# Reading an antibody interface on an alkaline-shock protein

The target, an alkaline-shock protein sequence from Erysipelotrichaceae: MAQEYIAMNTKEKGLVALSTEVFSSIAAVCVEEDQAVELADKKAFKNAIQSKVVNDRLHIIVNVKVKYNSNVPDVASNLQRKIYENIKHMCDIEPEEIDIRVIGFDFKE

The starting antibody Fv, with its heavy and light variable domains: VH: QVQLVQSGAEVKKPGSSVKVSCKASGGTFSSHISSWVRQAPGQGLEWMGSIDEILDTANYAQKFQGRVTITADESTSTAYMELSSLRSEDTAVYYCARIQYIMFLHWGQGTLVTVSS VL: DIQMTQSPSSVSASVGDRVTITCRASQGIRGAVNWYQQKPGKAPKLLIYAANILWSGVPSRFSGSGSGTDFTLTISSLQPEDFATYYCQQFVSGYTFGQGTKVEIK

A model of the two together, with the target as the first chain:
């Protein structure tokens, strides 16, 4: 059964619950800042990024298009690392998995 | 390093069903899309369907809709394909494969299913 | 479903020959084609993805081209290990393979 929130403990203020939408928003920013990829659906990133909690572990699915002539495994790994690092830094949560799904290629530029 | 190991060959009678298993072993898969592709003797590859193991959603090729059921058990890293109402033309090698980046990157060894009276 | 039609069905060739295999999609798919090699009794192996990008570890004698509906796999100088069956595969809607092209010893 999937949770919609992850609880976290702050040093001074007790427990805070984070919506899975927070993690999707962080991932969306990472994609926006990456010149080699773009979200599969720019108008509604909710359709391109899904965050799910399974057994208290965060799973993030990111659907992207990759710039033409890119090395897909390298691009995917780099994006995955950026998302992981930002979530860990901003939320003090280590995602169980960040699944970068290449669904096509951007033939512009 | 990472391997997909399928259940053994089966001989089935027409009208029966077969269920083939595919266990991931030898490492961590980064792909959660399990697929099934069959190949009749001397014939080409035919995609049957796939399941997204995280979202628990399956897609089937139109030809197999209604006869095939693809499931997964993430706790055991095992995917299953069940094909019902078997006919002689269903005699084939059945492969499991993992899709990553819209590519079939990792394949099982194949399972021969023979349908004969 | 998007149909993928390969030609020829088979090619007889000698070591060192240039081999060209074509694949036609029933509708425009831009560059959404992958190519696989399969040897008898073995599972397929990926050669090329997205029409023209060589998969890691695949020899440079393999190349792909095309866009829209017409795609080509080329082996620039055939080697003994290249005698196999080759499949194209679209990834726009489901996953449809071409019927295969067998490359045989002449």
């Amino acid at each position: 059964m999937a949770q919609e929130y992850i609880a976290m403990n702050t040093k001074e203020k007790g427990l805070v619950a984070l919506s899975t939408e927070v993690f999707s928003s962080i991932a969306a920013v990472c994609v926006e800042e990456d010149q080699a990829v773009e979200l599969a659906d720019k108008k509604a990133f909710k359709n391109a990024i899904q965050s799910k909690v399974v057994n208290d572990r965060l799973h993030i699915i990111v659907n992207v298009k990759v710039k033409y002539n890119s090395n897909v495994p390298d691009v995917a790994s780099n994006l995955q690392r950026k998302i992981y690092e930002n979530i860990k830094h901003m939320c003090d949560i280590e995602p169980e998995e960040i699944d970068i799904r290449v669904i096509g290629f951007d033939f512009k530029e | 390093q990472v391997q997909l190991v399928q259940s053994g060959a089966e001989v089935k009678k027409p009208g029966s069903s077969v269920k083939v298993s595919c266990k991931a072993s030898g490492g961590t898969f980064s792909s959660h899309i399990s697929s099934w592709v069959r190949q009749a003797p001397g014939q080409g590859l035919e995609w049957m369907g796939s399941i997204d193991e995280i979202l628990d959603t399956a897609n089937y090729a139109q030809k197999f809709q209604g006869r095939v059921t693809i499931t997964a058990d993430e706790s055991t890293s095992t995917a299953y394909m069940e094909l019902s109402s078997l006919r002689s033309e269903d005699t084939a090698v059945y492969y499991c494969a993992r899709i990553q980046y819209i590519m079939f990157l990792h394949w099982g060894q194949g399972t021969l299913v023979t349908v004969s009276s | 479903d998007i149909q993928m039609t390969q030609s020829p069905s088979s090619v007889s060739a000698s070591v060192g020959d240039r081999v060209t295999i074509t694949c036609r999609a029933s509708q425009g798919i831009r560059g959404a084609v992958n190519w696989y090699q399969q040897k008898p009794g073995k599972a397929p192996k990926l050669l090329i993805y997205a029409a023209n990008i060589l998969w890691s570890g695949v020899p440079s004698r393999f190349s792909g081209s095309g866009s829209g509906t017409d795609f080509t796999l080329t082996i620039s100088s055939l080697q003994p290990e290249d005698f196999a069956t080759y499949y194209c595969q679209q990834f726009v809607s489901g996953y449809t393979f071409g019927q295969g092209t067998k490359v045989e010893i002449k």

The site on the target combines helical residues V72, P73 and A76, strand residues including I61, E97 and I100 to V102, and loops spanning Y68 to N71 and I103 to F107. Numbering runs sequentially along each chain, without an antibody numbering scheme.

Every structure and binding outcome here is computed, and none is measured. Each design is compared with the parent, meaning the best design so far.

## The heavy chain over the helix and strands

Q: If we swap in heavy I33E and heavy Y101L, does the binder hold onto the target any differently?

A: Yes, it is predicted to lose much of its hold. In the parent, heavy I33 only grazes target R101, while heavy Y101 in CDR-H3 rests against target V72, P73, A76 and V102. The variant cannot be placed reliably. Losing a broad ring from that hydrophobic patch may matter, but this pair does not separate the two mutations.

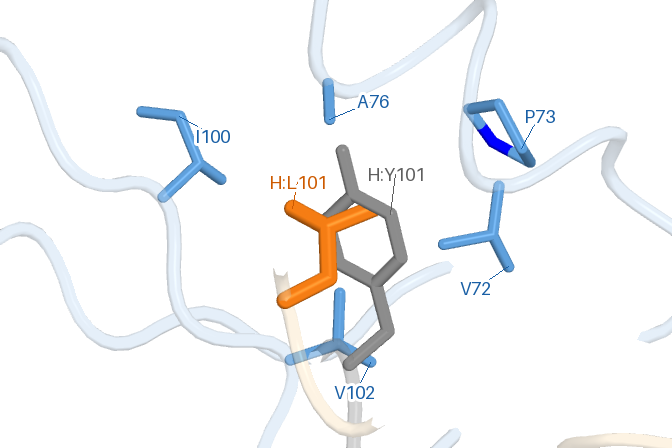
Heavy Y101L near target V72, P73, A76, I100 and V102, with the old side chain gray, the new one orange and the target's residues blue. Dashes in these pictures mark polar contacts in a single prediction; the description keeps to bonds found in a majority of the models.

Q: Is the design with heavy I33L and heavy L55I going to bind worse?

A: Yes, far worse in the prediction, with no dependable pose. Heavy L55 in CDR-H2 normally lies against target Q50 and I61, and heavy I33 sits at the edge of target R101. Both mutations preserve size and hydrophobicity, so the position of a branch may matter at one or both sites.

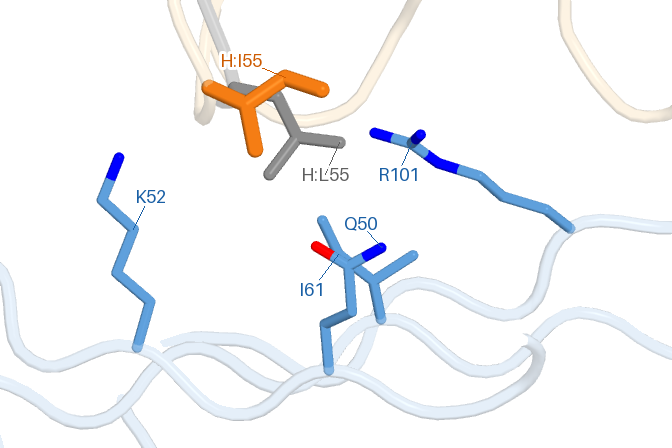
Heavy L55I, laid onto the parent's pose, near target Q50, K52, I61 and R101.

## The light chain along the loops

Q: Is light I53G predicted to strengthen or weaken binding?

A: Neither; predicted binding stays about the same, and the parent is kept. Light I53 in CDR-L2 leans on target N69, whereas glycine makes no lasting contact. Light Y49 also loses its hydrogen bond to the target V72 backbone and its packing on target F105. The contacts do not explain why this costs so little, but the isoleucine appears dispensable.

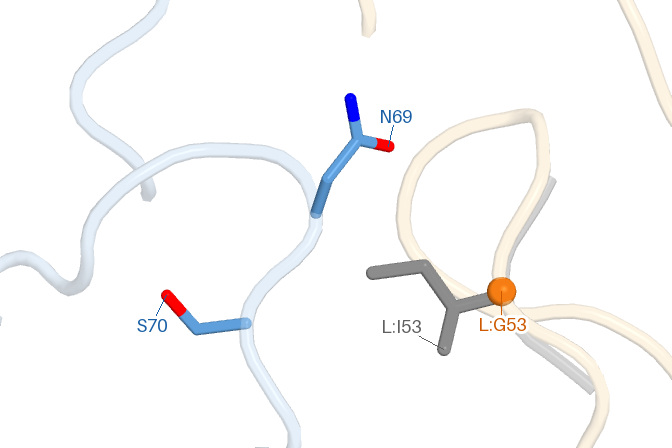
Light I53G beside target N69 and S70.

Q: Is binding enhanced by light G31H?

A: No, predicted binding is diminished. Light G31 in CDR-L1 just brushes target F107, and the histidine variant has no trustworthy pose. Glycine takes little room and allows unusual backbone angles, either of which this loop may need.

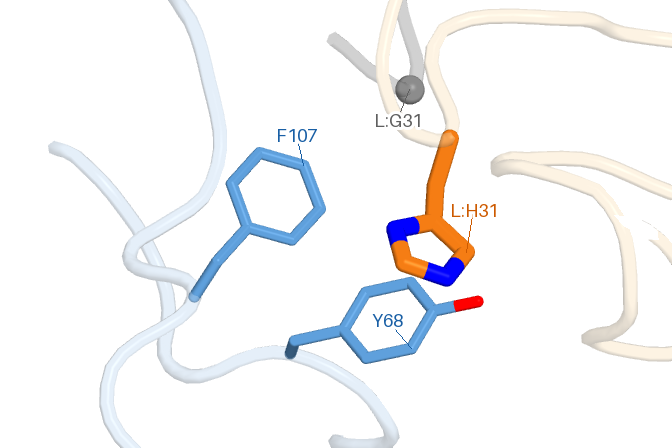
Light G31H near target Y68 and F107.

## CDR-H3 and its light-chain neighbours

Q: Do heavy Y101F and light A50H leave binding intact?

A: No, they are predicted to impair it severely, leaving the pose uncertain. Phenylalanine keeps the ring that covers target V72, P73, A76 and V102 but lacks the hydroxyl. Histidine adds polar bulk where light A50 fits against target F105. Either change could be responsible.

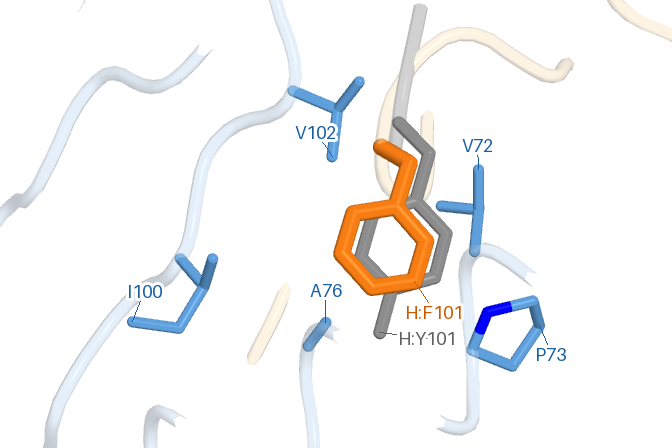
Heavy Y101F, laid onto the parent's pose, near target V72, P73, A76, I100 and V102.

Q: Does heavy Y101L alone help or hurt?

A: It hurts predicted binding greatly, and no reliable pose emerges. This mutation is therefore damaging even without heavy I33E. Leucine is hydrophobic, but probably lacks the reach and flat face that let tyrosine span the target's helix and V102.

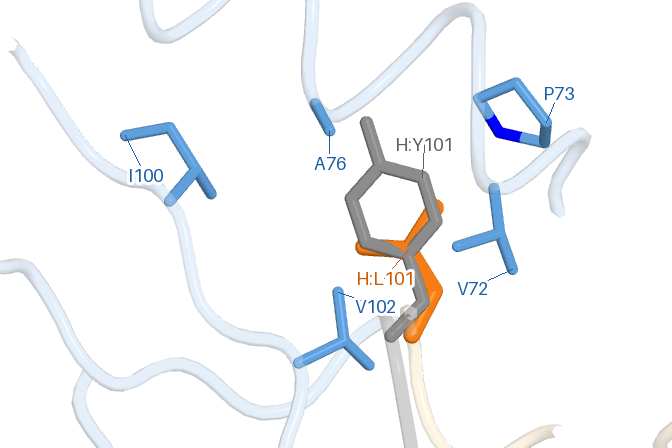
Heavy Y101L beside target V72, P73, A76, I100 and V102.

## Around target F105, F107 and N69

Q: If we swap in light R30V and light G31I, does the hold change?

A: Yes, the predicted hold is much weaker, with no convincing placement. In the parent, light R30 lies along target F107 and light G31 skims it. Two adjacent β-branched residues may restrict a loop that previously had a flexible arginine and a glycine.

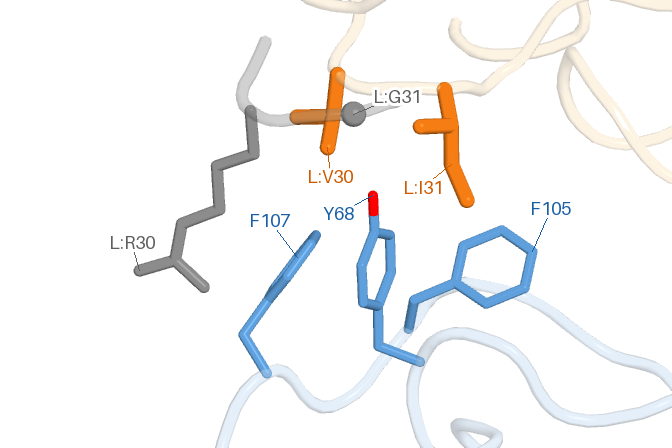
Light G31I and light R30V near target Y68, F105 and F107.

Q: Is the design with light G31S and light Y49T going to bind worse?

A: Yes, it is expected to bind far worse, and its pose is unresolved. Light Y49, a framework residue, hydrogen-bonds to the target V72 backbone while packing against target V72 and F105. Threonine has a hydroxyl but is probably too short to do both jobs. The loss of glycine near target F107 may contribute too.

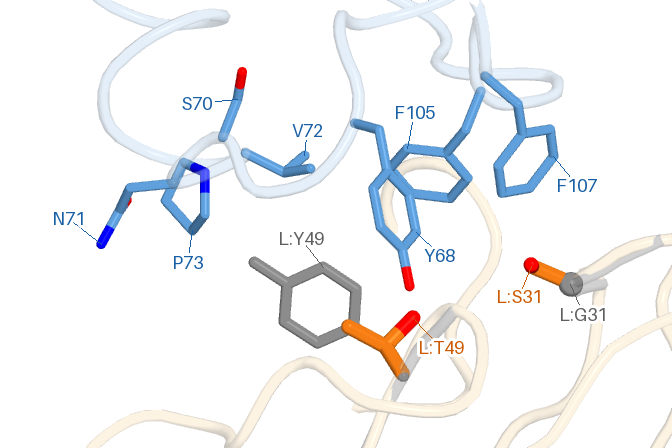
Light Y49T and light G31S, laid onto the parent's pose, near target Y68, S70 to P73, F105 and F107.

Q: Is light I53L predicted to strengthen or weaken binding?

A: Neither; the prediction hardly moves, so the parent stays. Packing against target N69 gives way to a faint touch on target N69 and S70. Together with the glycine result, this suggests that hydrophobic bulk earns little beside this polar loop.

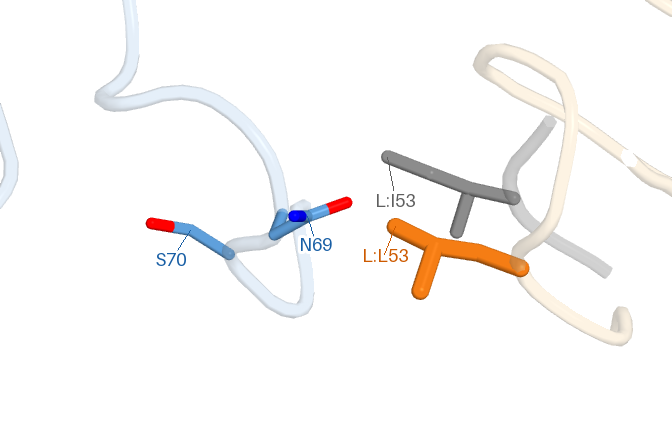
Light I53L beside target N69 and S70.

## CDR-H3 and CDR-L1

Q: Is binding enhanced by heavy Y101G?

A: No, predicted binding is greatly diminished, and the complex has no settled pose. Glycine leaves no side chain to cover target V72, P73, A76 and V102, and it may also loosen CDR-H3. As with leucine, the patch seems to need more surface.

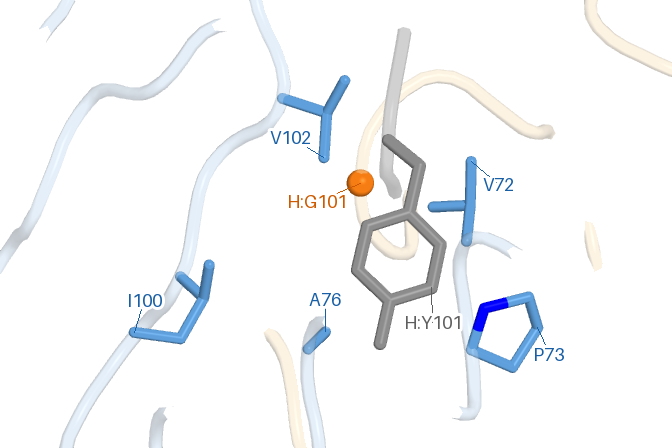
Heavy Y101G near target V72, P73, A76, I100 and V102.

Q: Does light R30E leave binding intact?

A: Yes, and it improves predicted binding, so this design becomes the parent. Glutamate packs against target F107 just as arginine does, plausibly through its methylene groups. The charge reverses but no new salt bridge appears, so the contacts leave the gain unexplained.

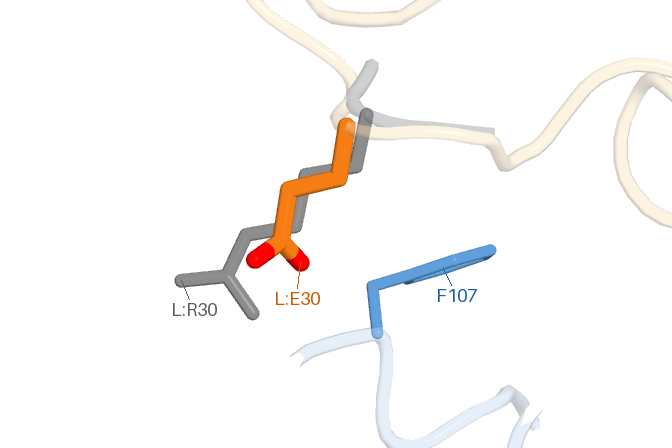
Light R30E beside target F107.

Q: Do light G31Y and light F91Q help or hurt?

A: They hurt predicted binding badly. The tyrosine packs against target F107, which glycine only brushes, but glutamine in CDR-L3 loses the contact that light F91 makes with target F105. Giving up that aromatic pairing may be costly, as may replacing the glycine.

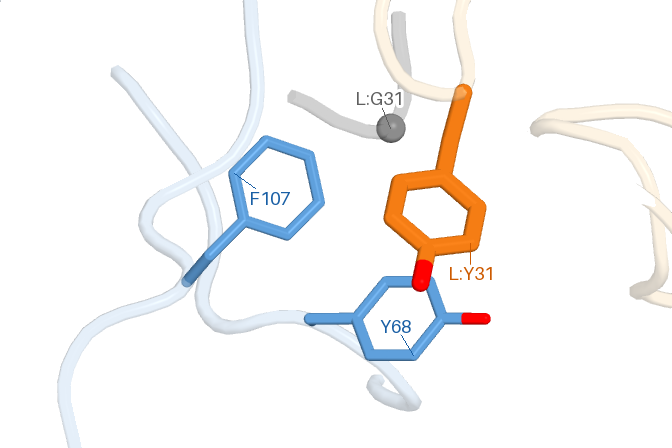
Light G31Y near target Y68 and F107.

## The strand contacts and the light framework

Q: If we swap in heavy I54T and light Y49L, does the binder hold on any differently?

A: Yes, its predicted hold falls sharply, and no pose is dependable. In the current parent, heavy I54 packs against target I61 and makes a backbone hydrogen bond to target K52. Light Y49 bonds to the backbone of target S70 and V72 and rests on target V72 and F105. Leucine cannot supply those side-chain hydrogen bonds, and threonine offers target I61 less hydrophobic surface, so both are suspects.

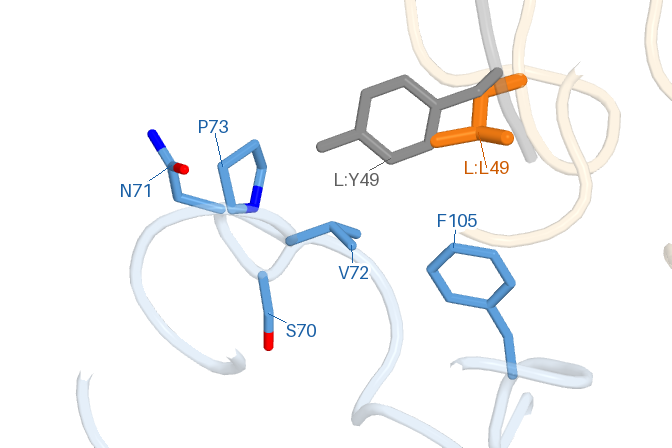
Light Y49L near target S70, N71, V72, P73 and F105.

Q: Is the design with heavy H32Y and light G31H going to bind worse?

A: Yes, worse by prediction. Tyrosine in CDR-H1 preserves the hydrogen bond and packing that heavy H32 makes with target E97. Light H31 now rests against target Y68 and F107, and heavy I33 gains packing on target R101. These added contacts do not account for a decline, although light G31H is also unfavourable on its own in the starting design.

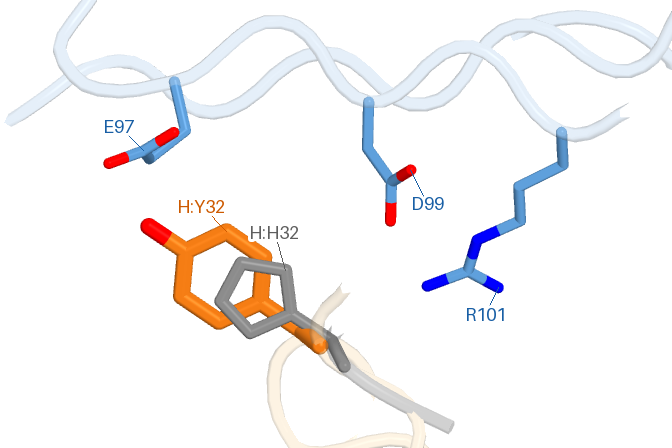
Heavy H32Y near target E97, D99 and R101.

Q: Are heavy H32F and light Y49D predicted to strengthen or weaken binding?

A: They are predicted to weaken it greatly, with no credible pose. Phenylalanine cannot replace histidine's side-chain hydrogen bond to target E97. Aspartate removes the ring of light Y49 and brings a charge toward hydrophobic target V72 and F105. Each is a plausible cause.

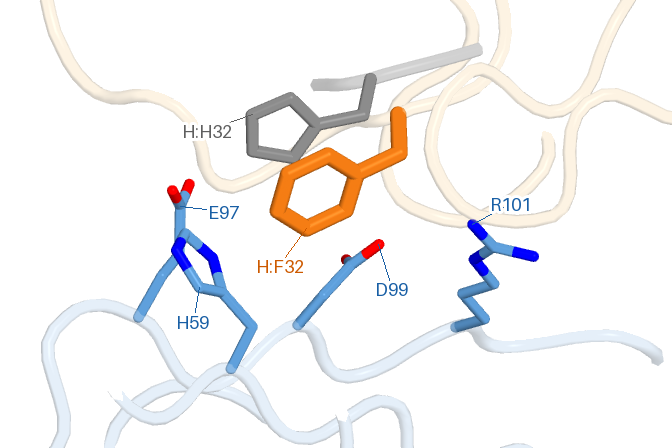
Heavy H32F near target H59, E97, D99 and R101.

## The heavy loops and CDR-L2

Q: Is binding enhanced by heavy S31Y and heavy I102L?

A: Yes, predicted binding is enhanced, and both mutations pass into the new parent. Neither serine nor tyrosine at heavy 31 touches the target consistently. Leucine at heavy 102 keeps isoleucine's packing against target V102 and I103 but drops its contact with target F105. The contacts give no clear reason for the gain, and neither mutation can be credited alone.

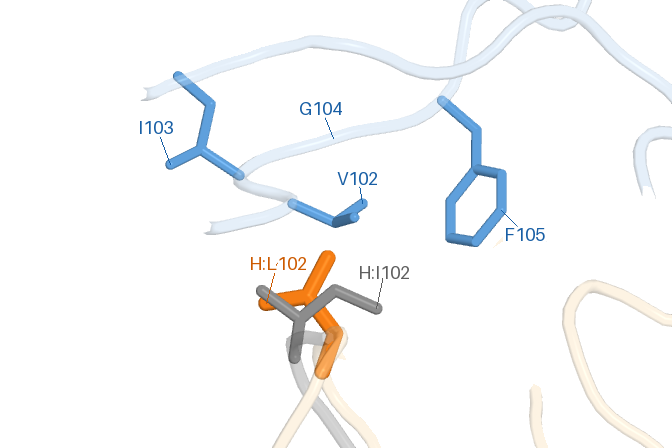
Heavy I102L near target V102, I103, G104 and F105.

Q: Do heavy D52K and light I53L leave binding intact?

A: No, they severely impair predicted binding. Heavy D52 forms a salt bridge with target R101, while lysine finds no steady partner. Heavy H32 also lets go of target E97, and heavy Y101 of target P73. Light L53 still packs against target N69 and is about neutral alone in the starting design, so the likelier cause is a positive charge facing arginine.

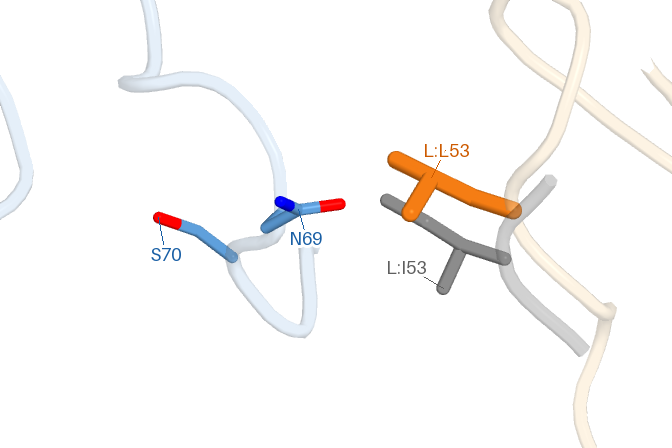
Light I53L next to target N69 and S70.

Q: Do heavy Y101W and light I53T help or hurt?

A: They help predicted binding, and both are kept. Tryptophan retains the packing against target V72, P73, A76 and V102 and adds a hydrogen bond to the target I100 backbone. Threonine only grazes target N69 and S70, where isoleucine packs against the former. Elsewhere, heavy M103 gains contact with target V72, and light N52 hydrogen-bonds to target N69. The indole's broad face and NH donor offer an attractive explanation, but the two mutations are not tested apart.

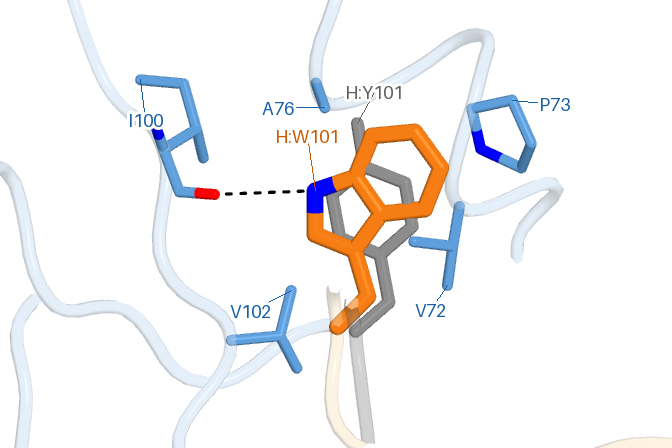
Heavy Y101W beside target V72, P73, A76, I100 and V102.

## What the target wants from a binder

The best design overall carries heavy S31Y, Y101W and I102L with light R30E and I53T. It has a confidently modelled interface and is predicted to bind far better than the start.

Its sequence: VH: QVQLVQSGAEVKKPGSSVKVSCKASGGTFSYHISSWVRQAPGQGLEWMGSIDEILDTANYAQKFQGRVTITADESTSTAYMELSSLRSEDTAVYYCARIQWLMFLHWGQGTLVTVSS VL: DIQMTQSPSSVSASVGDRVTITCRASQGIEGAVNWYQQKPGKAPKLLIYAANTLWSGVPSRFSGSGSGTDFTLTISSLQPEDFATYYCQQFVSGYTFGQGTKVEIK

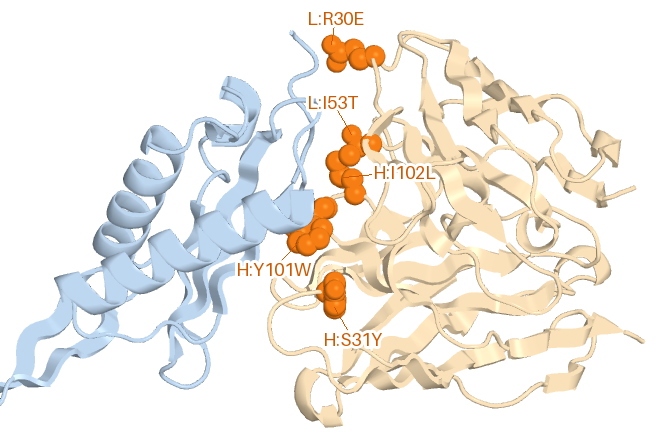
The whole final complex, with the target pale blue, the binder pale orange and side chains that differ from the start as orange spheres.

The predictions favor a large aromatic residue at heavy 101, tryptophan in the best design, covering target V72, P73, A76 and V102. Beside it, hydrophobic heavy L102 meets target V102 and I103. On the strands, they favor acidic heavy D52 opposite target R101, a hydrogen-bonding ring at heavy 32 for target E97, and aliphatic heavy I54 and L55 against target I61.

On the light chain, the favored arrangement surrounds target F105 with Y49, small A50 and aromatic F91, while the tyrosine also bonds to the target's backbone. Light N52 supplies hydrogen bonds to target Y68 and N69. Near target F107, glutamate is preferred to arginine at light 30, and glycine is the safest choice at light 31. Light 53 tolerates varied side chains.

The predictions argue most directly against leucine or glycine at heavy 101 and histidine at light 31. Paired mutations also warn against a positive charge at heavy 52 and against removing the rings at light 49 and 91. Extra contacts alone are no assurance of better predicted binding.